The starting design was a helical minibinder of 76 residues, modelled against a DUF1330 domain-containing protein from an Acidimicrobiales bacterium.

Target sequence: MSTHVLVRYEIIDESAYQRYLELAGPTLAPHGGSLVAKGTETHHFEGGDSLSNFALLEFPNPDAAKAWYASDSYAEAKNARNGAGMMTLSIVES

Starting design: QLNSEKIFRYFERKARSASPSERRRVERQLEFFIDEMERNEEDFEAESGGSRESRREFRRLLRRLRRLLRRLRRLQ

Binder helices 1 and 2 set Y10, F11, F32 and F33 against a largely nonpolar patch formed by target I12, L51, G83, M86 and T88. Around it, binder K6 made a salt bridge with target D13, and binder Q29 hydrogen-bonded to target E10 and the S50 backbone. Helix 3 rested F44 and E47 against target N82 and N79, respectively. All structures and binding outcomes here were predicted by modelling, and none was measured.

## Candidate 1

F32W/F33L/F44L replaced three binder phenylalanines. F32 had packed against target L51, M86 and T88, F33 against target I12, G83 and M86, and F44 against target N82. The prediction was that binding fell sharply, so the starting design remained the current lead. No reliable bound arrangement emerged. Reshaping several packed side chains probably spoiled the fit, though no single mutation could be blamed.

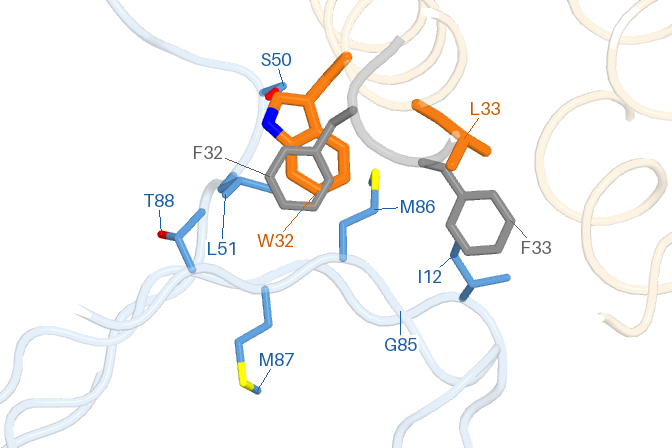
F32W and F33L near target I12, L51, M86 and T88, with old side chains gray, new ones orange and target residues blue. Only one of the repeated predictions is pictured each time, with dashes for its possible hydrogen bonds; the discussion ignores those that don't recur across predictions.

## Candidate 2

In Y10W/R25K/D43S, binder Y10 had packed on target I12, R25 had grazed target E10, D49, S50 and S52, and D43 had brushed target N82. With these mutations in place, predicted binding was stronger, and all were carried forward.

W10 spread across target E10, I12 and M86 and hydrogen-bonded to the I11 backbone. K25 packed on target S50 and hydrogen-bonded to S52, while S43 hydrogen-bonded to target N79 and N82. Elsewhere, binder E47 gained a salt bridge with target R19, and Q29 lost its bond to target E10. The broader ring and new polar contacts plausibly shared the credit.

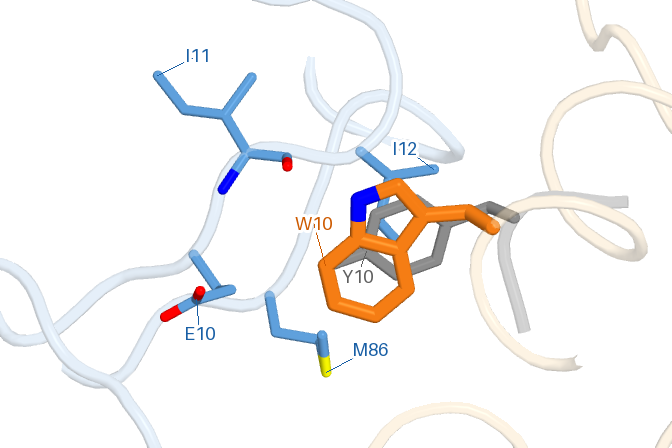
Y10W beside target E10, I11, I12 and M86.

## Candidate 3

F44Y/E47S altered helix 3, where F44 lay against target N82 and E47 paired with target R19. The modelled complex appeared more stable, and this became the current lead. Y44 kept the packing, while S47 traded the salt bridge for hydrogen bonds to target N82 and the N79 backbone. A short hydroxyl side chain may suit these amide groups, though its effect was not separated from that of Y44.

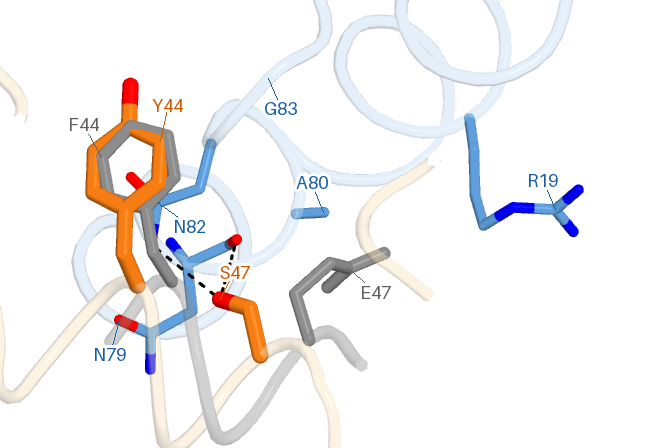
E47S and F44Y near target R19, N79 and N82.

## Candidate 4

Before L2M/I7V/F58Y, binder L2 had only skimmed target N82 and G83, I7 had packed on target I12 and G83, and F58 had no stable target contact. The binder's predicted hold tightened, and all three mutations were kept. M2 settled against target N82 and G83, V7 retained only G83, and Y58 stayed off the interface. Binder S47 lost its bond to the target N79 backbone. Methionine's flexible reach may have helped, but it was not tested alone.

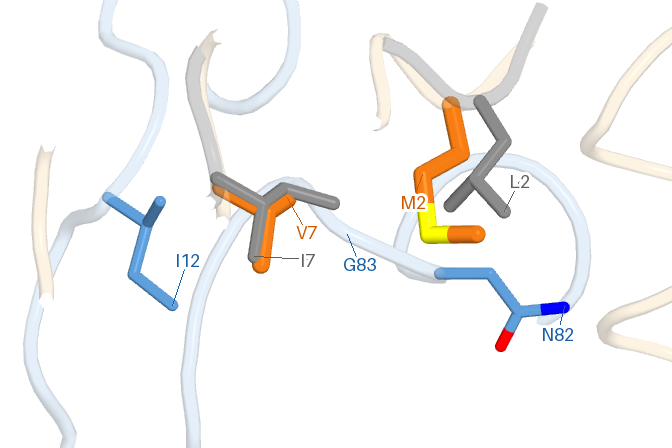
I7V and L2M beside target I12, N82 and G83.

## Candidate 5

Q29E/F32A changed Q29, which hydrogen-bonded to the target S50 backbone and packed on S50 and M86, and F32, which covered target M86 and T88. The computed outcome was strongly negative for binding, with no dependable docking position. Alanine removed most of a nonpolar surface, and glutamate replaced a hydrogen-bond donor with a negative charge near target E10. Either could have been responsible.

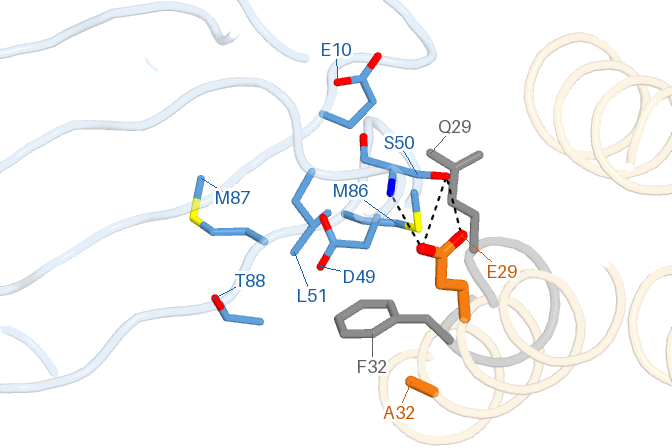
Q29E and F32A near target E10, S50, M86 and T88.

## Candidate 6

K25E/F33H replaced the lysine contacting target S50 and S52 and the ring lying on target I12, G83 and M86. Predicted binding dropped steeply, and the model could not place the binder with confidence. Glutamate may have been repelled by target D49, while histidine brought polar atoms to a nonpolar patch.

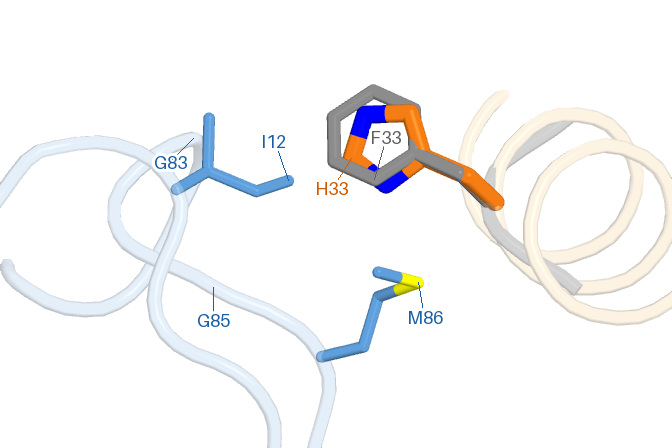
F33H, overlaid on the current lead's pose, with target I12, G83 and M86.

## Candidate 7

S17E/S21G/E53A involved binder residues with no lasting target contact. With these in place, binding was predicted to be weaker than for the current lead. The new residues also stayed clear, yet F33 lost its packing on target G83 and S43 its hydrogen bonds to target N82. The effect was presumably indirect, perhaps because glycine loosened helix 2.

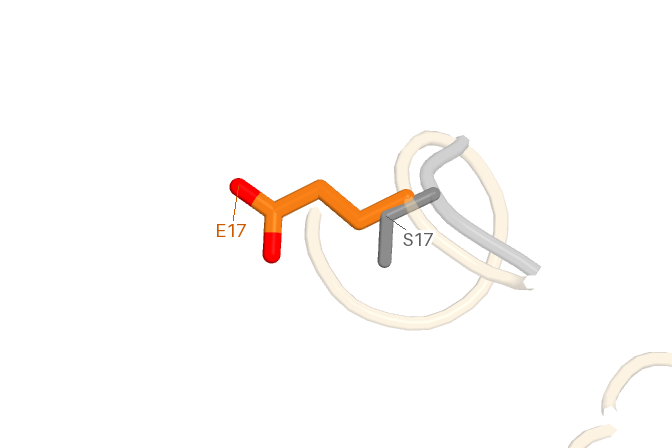
S17E, with no target residue close enough to draw.

## Candidate 8

In K25R/F33M/S51T, K25 had engaged target S50 and S52, F33 had covered target I12, G83 and M86, and binder S51 had no steady partner. The modelled complex appeared about as stable as the current lead, which was retained. R25 packed on target S50 and hydrogen-bonded to the D49 and S50 backbones. M33 only brushed target I12 and M86, and T51 stayed clear. Gains from arginine may have offset the thinner packing.

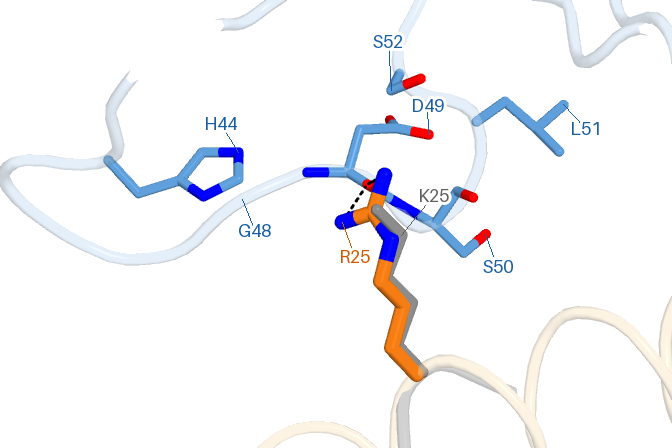
K25R beside target D49, S50 and S52.

## Candidate 9

R28Y/Q29Y/E36D acted on helix 2. R28 had grazed target S50, Q29 had contacted target S50 and M86, and E36 had grazed target R81. The predicted hold was essentially unchanged, and the mutations were not kept. Y28 packed on target S50 and L51. Y29 packed on target E10, L51 and M86 and preserved the S50 backbone bond, while D36 lost touch. Extra contact did not translate into a predicted gain.

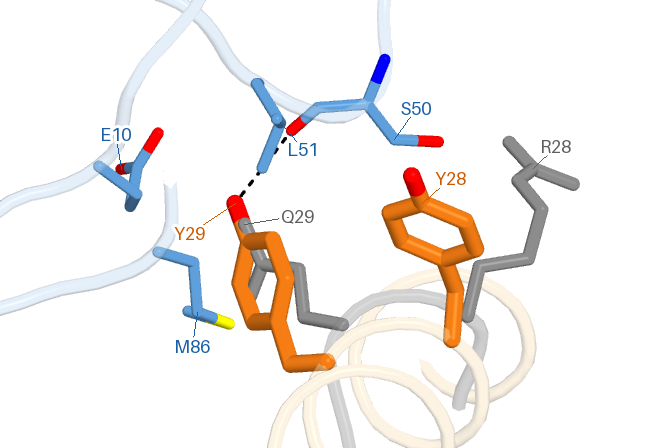
Q29Y and R28Y near target E10, S50, L51 and M86.

## Candidate 10

E53A alone changed a helix 4 residue that did not engage the target. The computed outcome was flat for binding, leaving the current lead in place. A53 made no steady contact either. This suggested that candidate 7 had suffered from S17E, S21G or the combination.

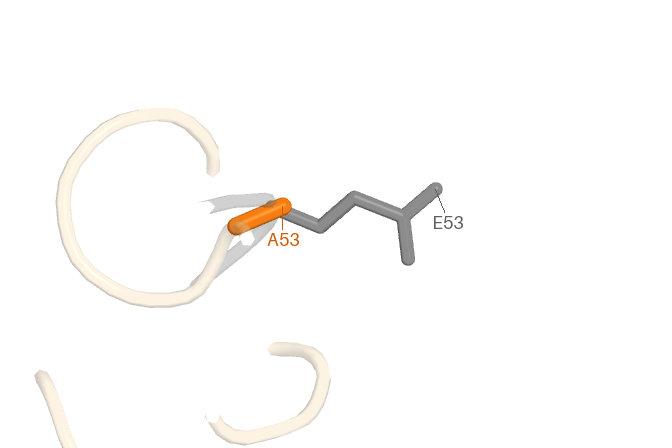
E53A, with no target residue within drawing range.

## Candidate 11

D35N removed a charge from helix 2 at a position without a regular target partner. Predicted binding stayed level, and the mutation was dropped. N35 also remained off the interface, so the charge there probably mattered little.

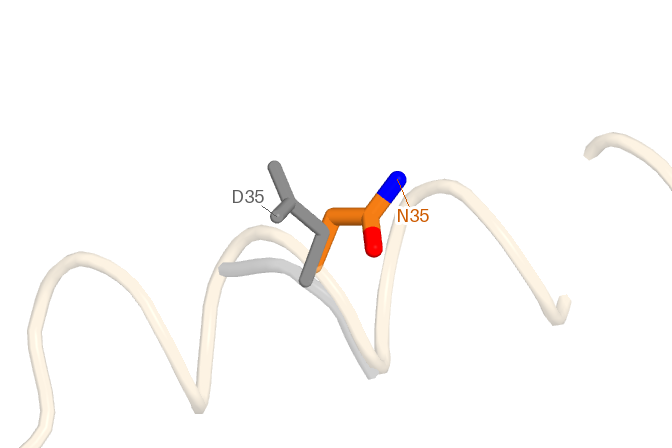
D35N, shown without target residues because none lies near enough.

## Candidate 12

Q29Y/F32L replaced the glutamine on target S50 and M86 and the ring on target M86 and T88. With this pair in place, predicted binding was far weaker, and no convincing pose was found. Because Y29 had been tolerated in candidate 9, albeit with different neighbours, F32L was the likelier cause. Leucine is nonpolar but may not reproduce the ring's broad, flat surface.

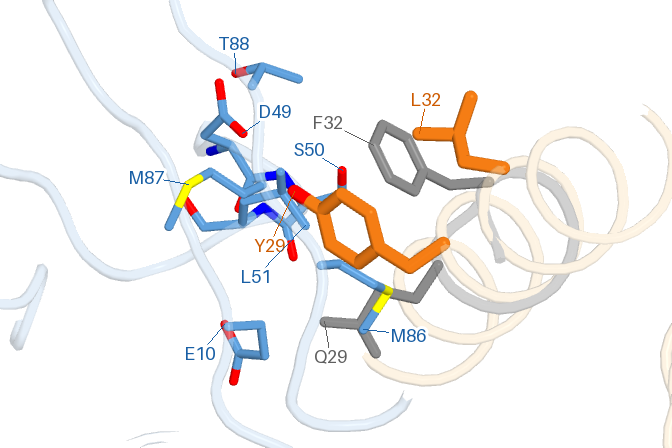
Q29Y and F32L, superimposed on the current lead's pose, near target S50, L51, M86 and T88.

## Candidate 13

Before F11R/K14L/Y44T, binder F11 had packed on target I12 and M86, K14 had skimmed target E10, and Y44 had rested on target N82. The modelled complex appeared much less stable, and its arrangement was uncertain. Putting a charge against the nonpolar patch was a plausible cause, as was losing the ring at position 44.

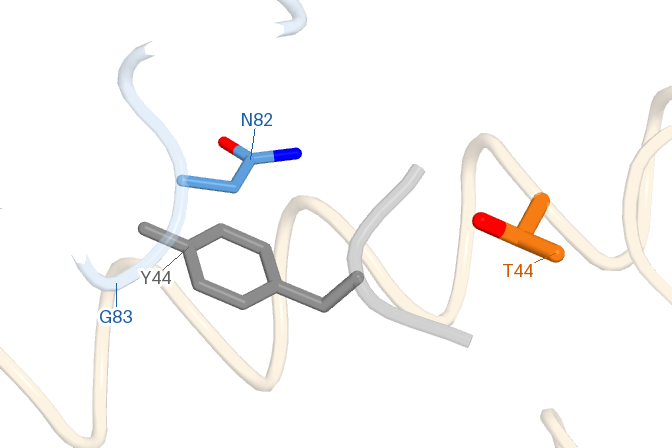
Y44T, laid onto the current lead's pose, beside target N82 and G83.

## Candidate 14

S54A removed a hydroxyl from helix 4, where the serine had no persistent target contact. The predicted hold loosened, so the mutation was discarded. A54 stayed off the target, but binder S43 and S47 lost their hydrogen bonds to target N82. A shift in helix 3 could account for this.

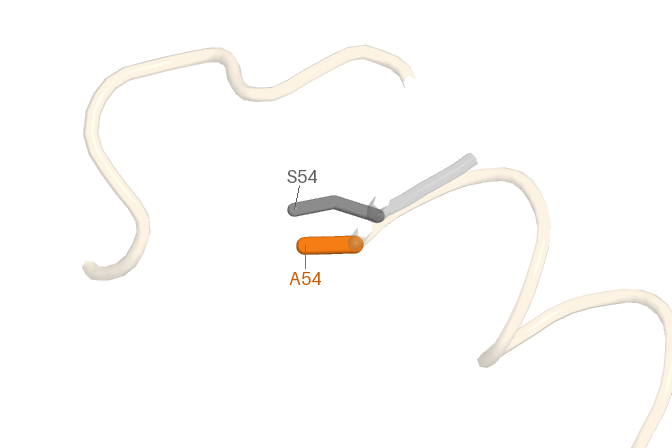
S54A, with no target residue near enough to show.

## Candidate 15

In K25S/R28L/S47P, K25 had contacted target S50 and S52, R28 had brushed target S50, and S47 had hydrogen-bonded to target N82. The computed outcome was negative for binding. S25 and L28 merely grazed target S50, and P47 had no steady contact. Serine was probably too short to replace lysine, while proline lacked the hydroxyl and may have distorted helix 3.

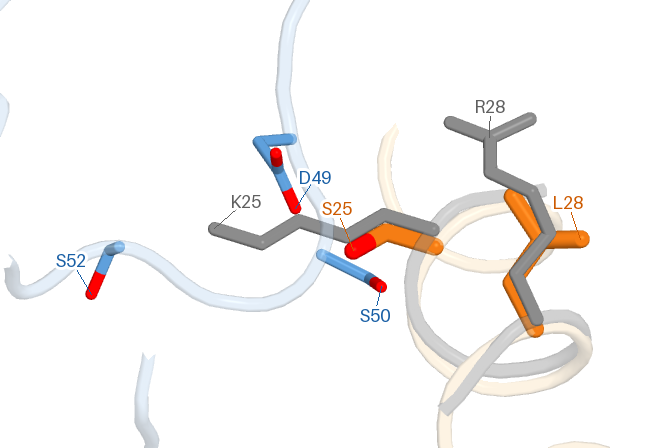
K25S and R28L near target D49, S50 and S52.

## Candidate 16

S48L changed a helix 3 serine with no stable target contact. Predicted binding went up, and this candidate became the current lead. L48 did not engage the target either, so contacts did not explain the gain. Leucine favors helices more than serine does and may have steadied this one.

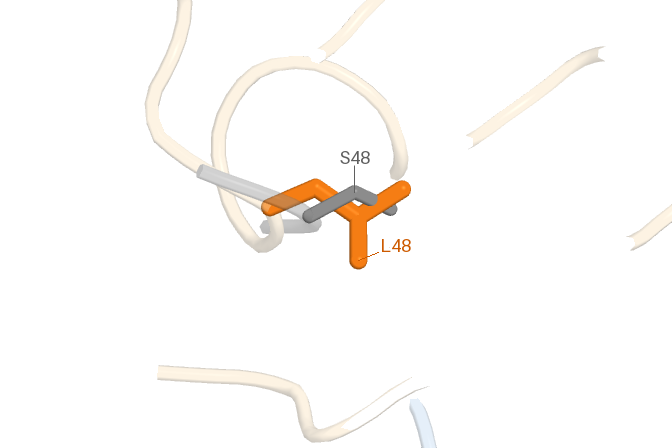
S48L, with no target residue in drawing range.

## Candidate 17

R24Q neutralized a helix 2 residue lacking a steady target partner. With it in place, predicted binding was about the same, and the current lead stood. Q24 also stayed clear, suggesting that this charge contributed little.

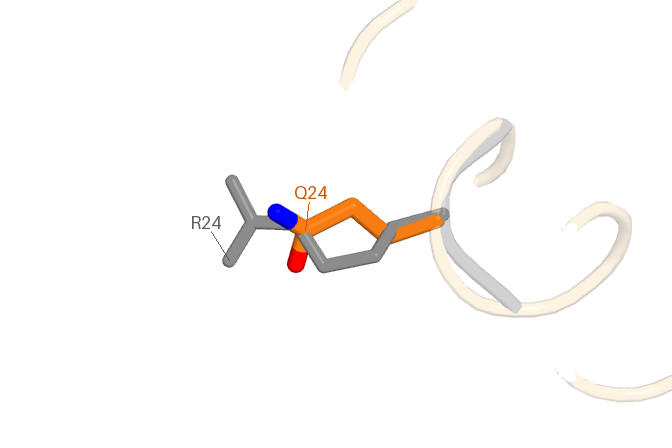
R24Q, with no target residue close enough to include.

## Candidate 18

F33W enlarged the ring that packed on target I12, G83 and M86. The modelled complex appeared far less stable than the current lead. W33 touched the same residues, so the contacts alone gave no explanation. The larger ring may have fitted poorly in a space that suited phenylalanine and tolerated methionine.

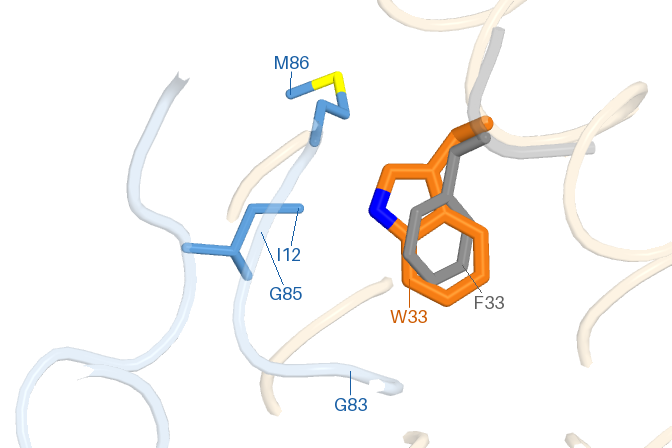
F33W against target I12, G83 and M86.

## The best design and what the target wants

Candidate 16 was the best overall, carrying L2M/I7V/Y10W/R25K/D43S/F44Y/E47S/S48L/F58Y. It was predicted to bind far better than the starting design, with a confidently modelled interface.

Final design: QMNSEKVFRWFERKARSASPSERRKVERQLEFFIDEMERNEESYEASLGGSRESRREYRRLLRRLRRLLRRLRRLQ

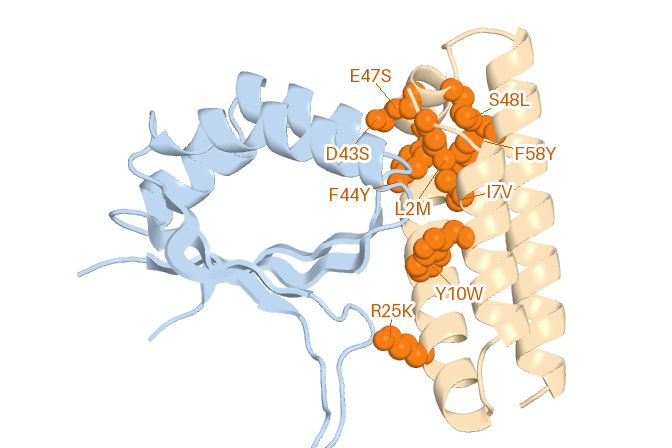
The whole final complex, with the target pale blue, the binder pale orange and side chains that differ from the start as orange spheres.

The predictions favored an aromatic center, with binder W10, F11 and F33 over target I12 and M86, and F32 over target M86 and T88. Nonpolar M2 and V7 extended this surface onto target G83. Every candidate that replaced F32 fared far worse, although each carried other mutations too.

At the edges, the predictions favored a long, positive side chain at binder position 25 for the target loop around S50, and a hydrogen-bond donor at position 29 for the S50 backbone. Binder K6 retained its salt bridge with target D13. Near target N79 and N82, the preferred set was small hydroxyl side chains at binder positions 43 and 47 with an aromatic ring at 44.

The clearest mutations to avoid were F33W and S54A, each predicted to weaken binding on its own. Combined mutations also argued against charged or polar residues in the aromatic center, acidic residues at binder positions 25 and 29, and proline at 47. Positions off the interface still needed care, since S48L improved predicted binding without steadily touching the target.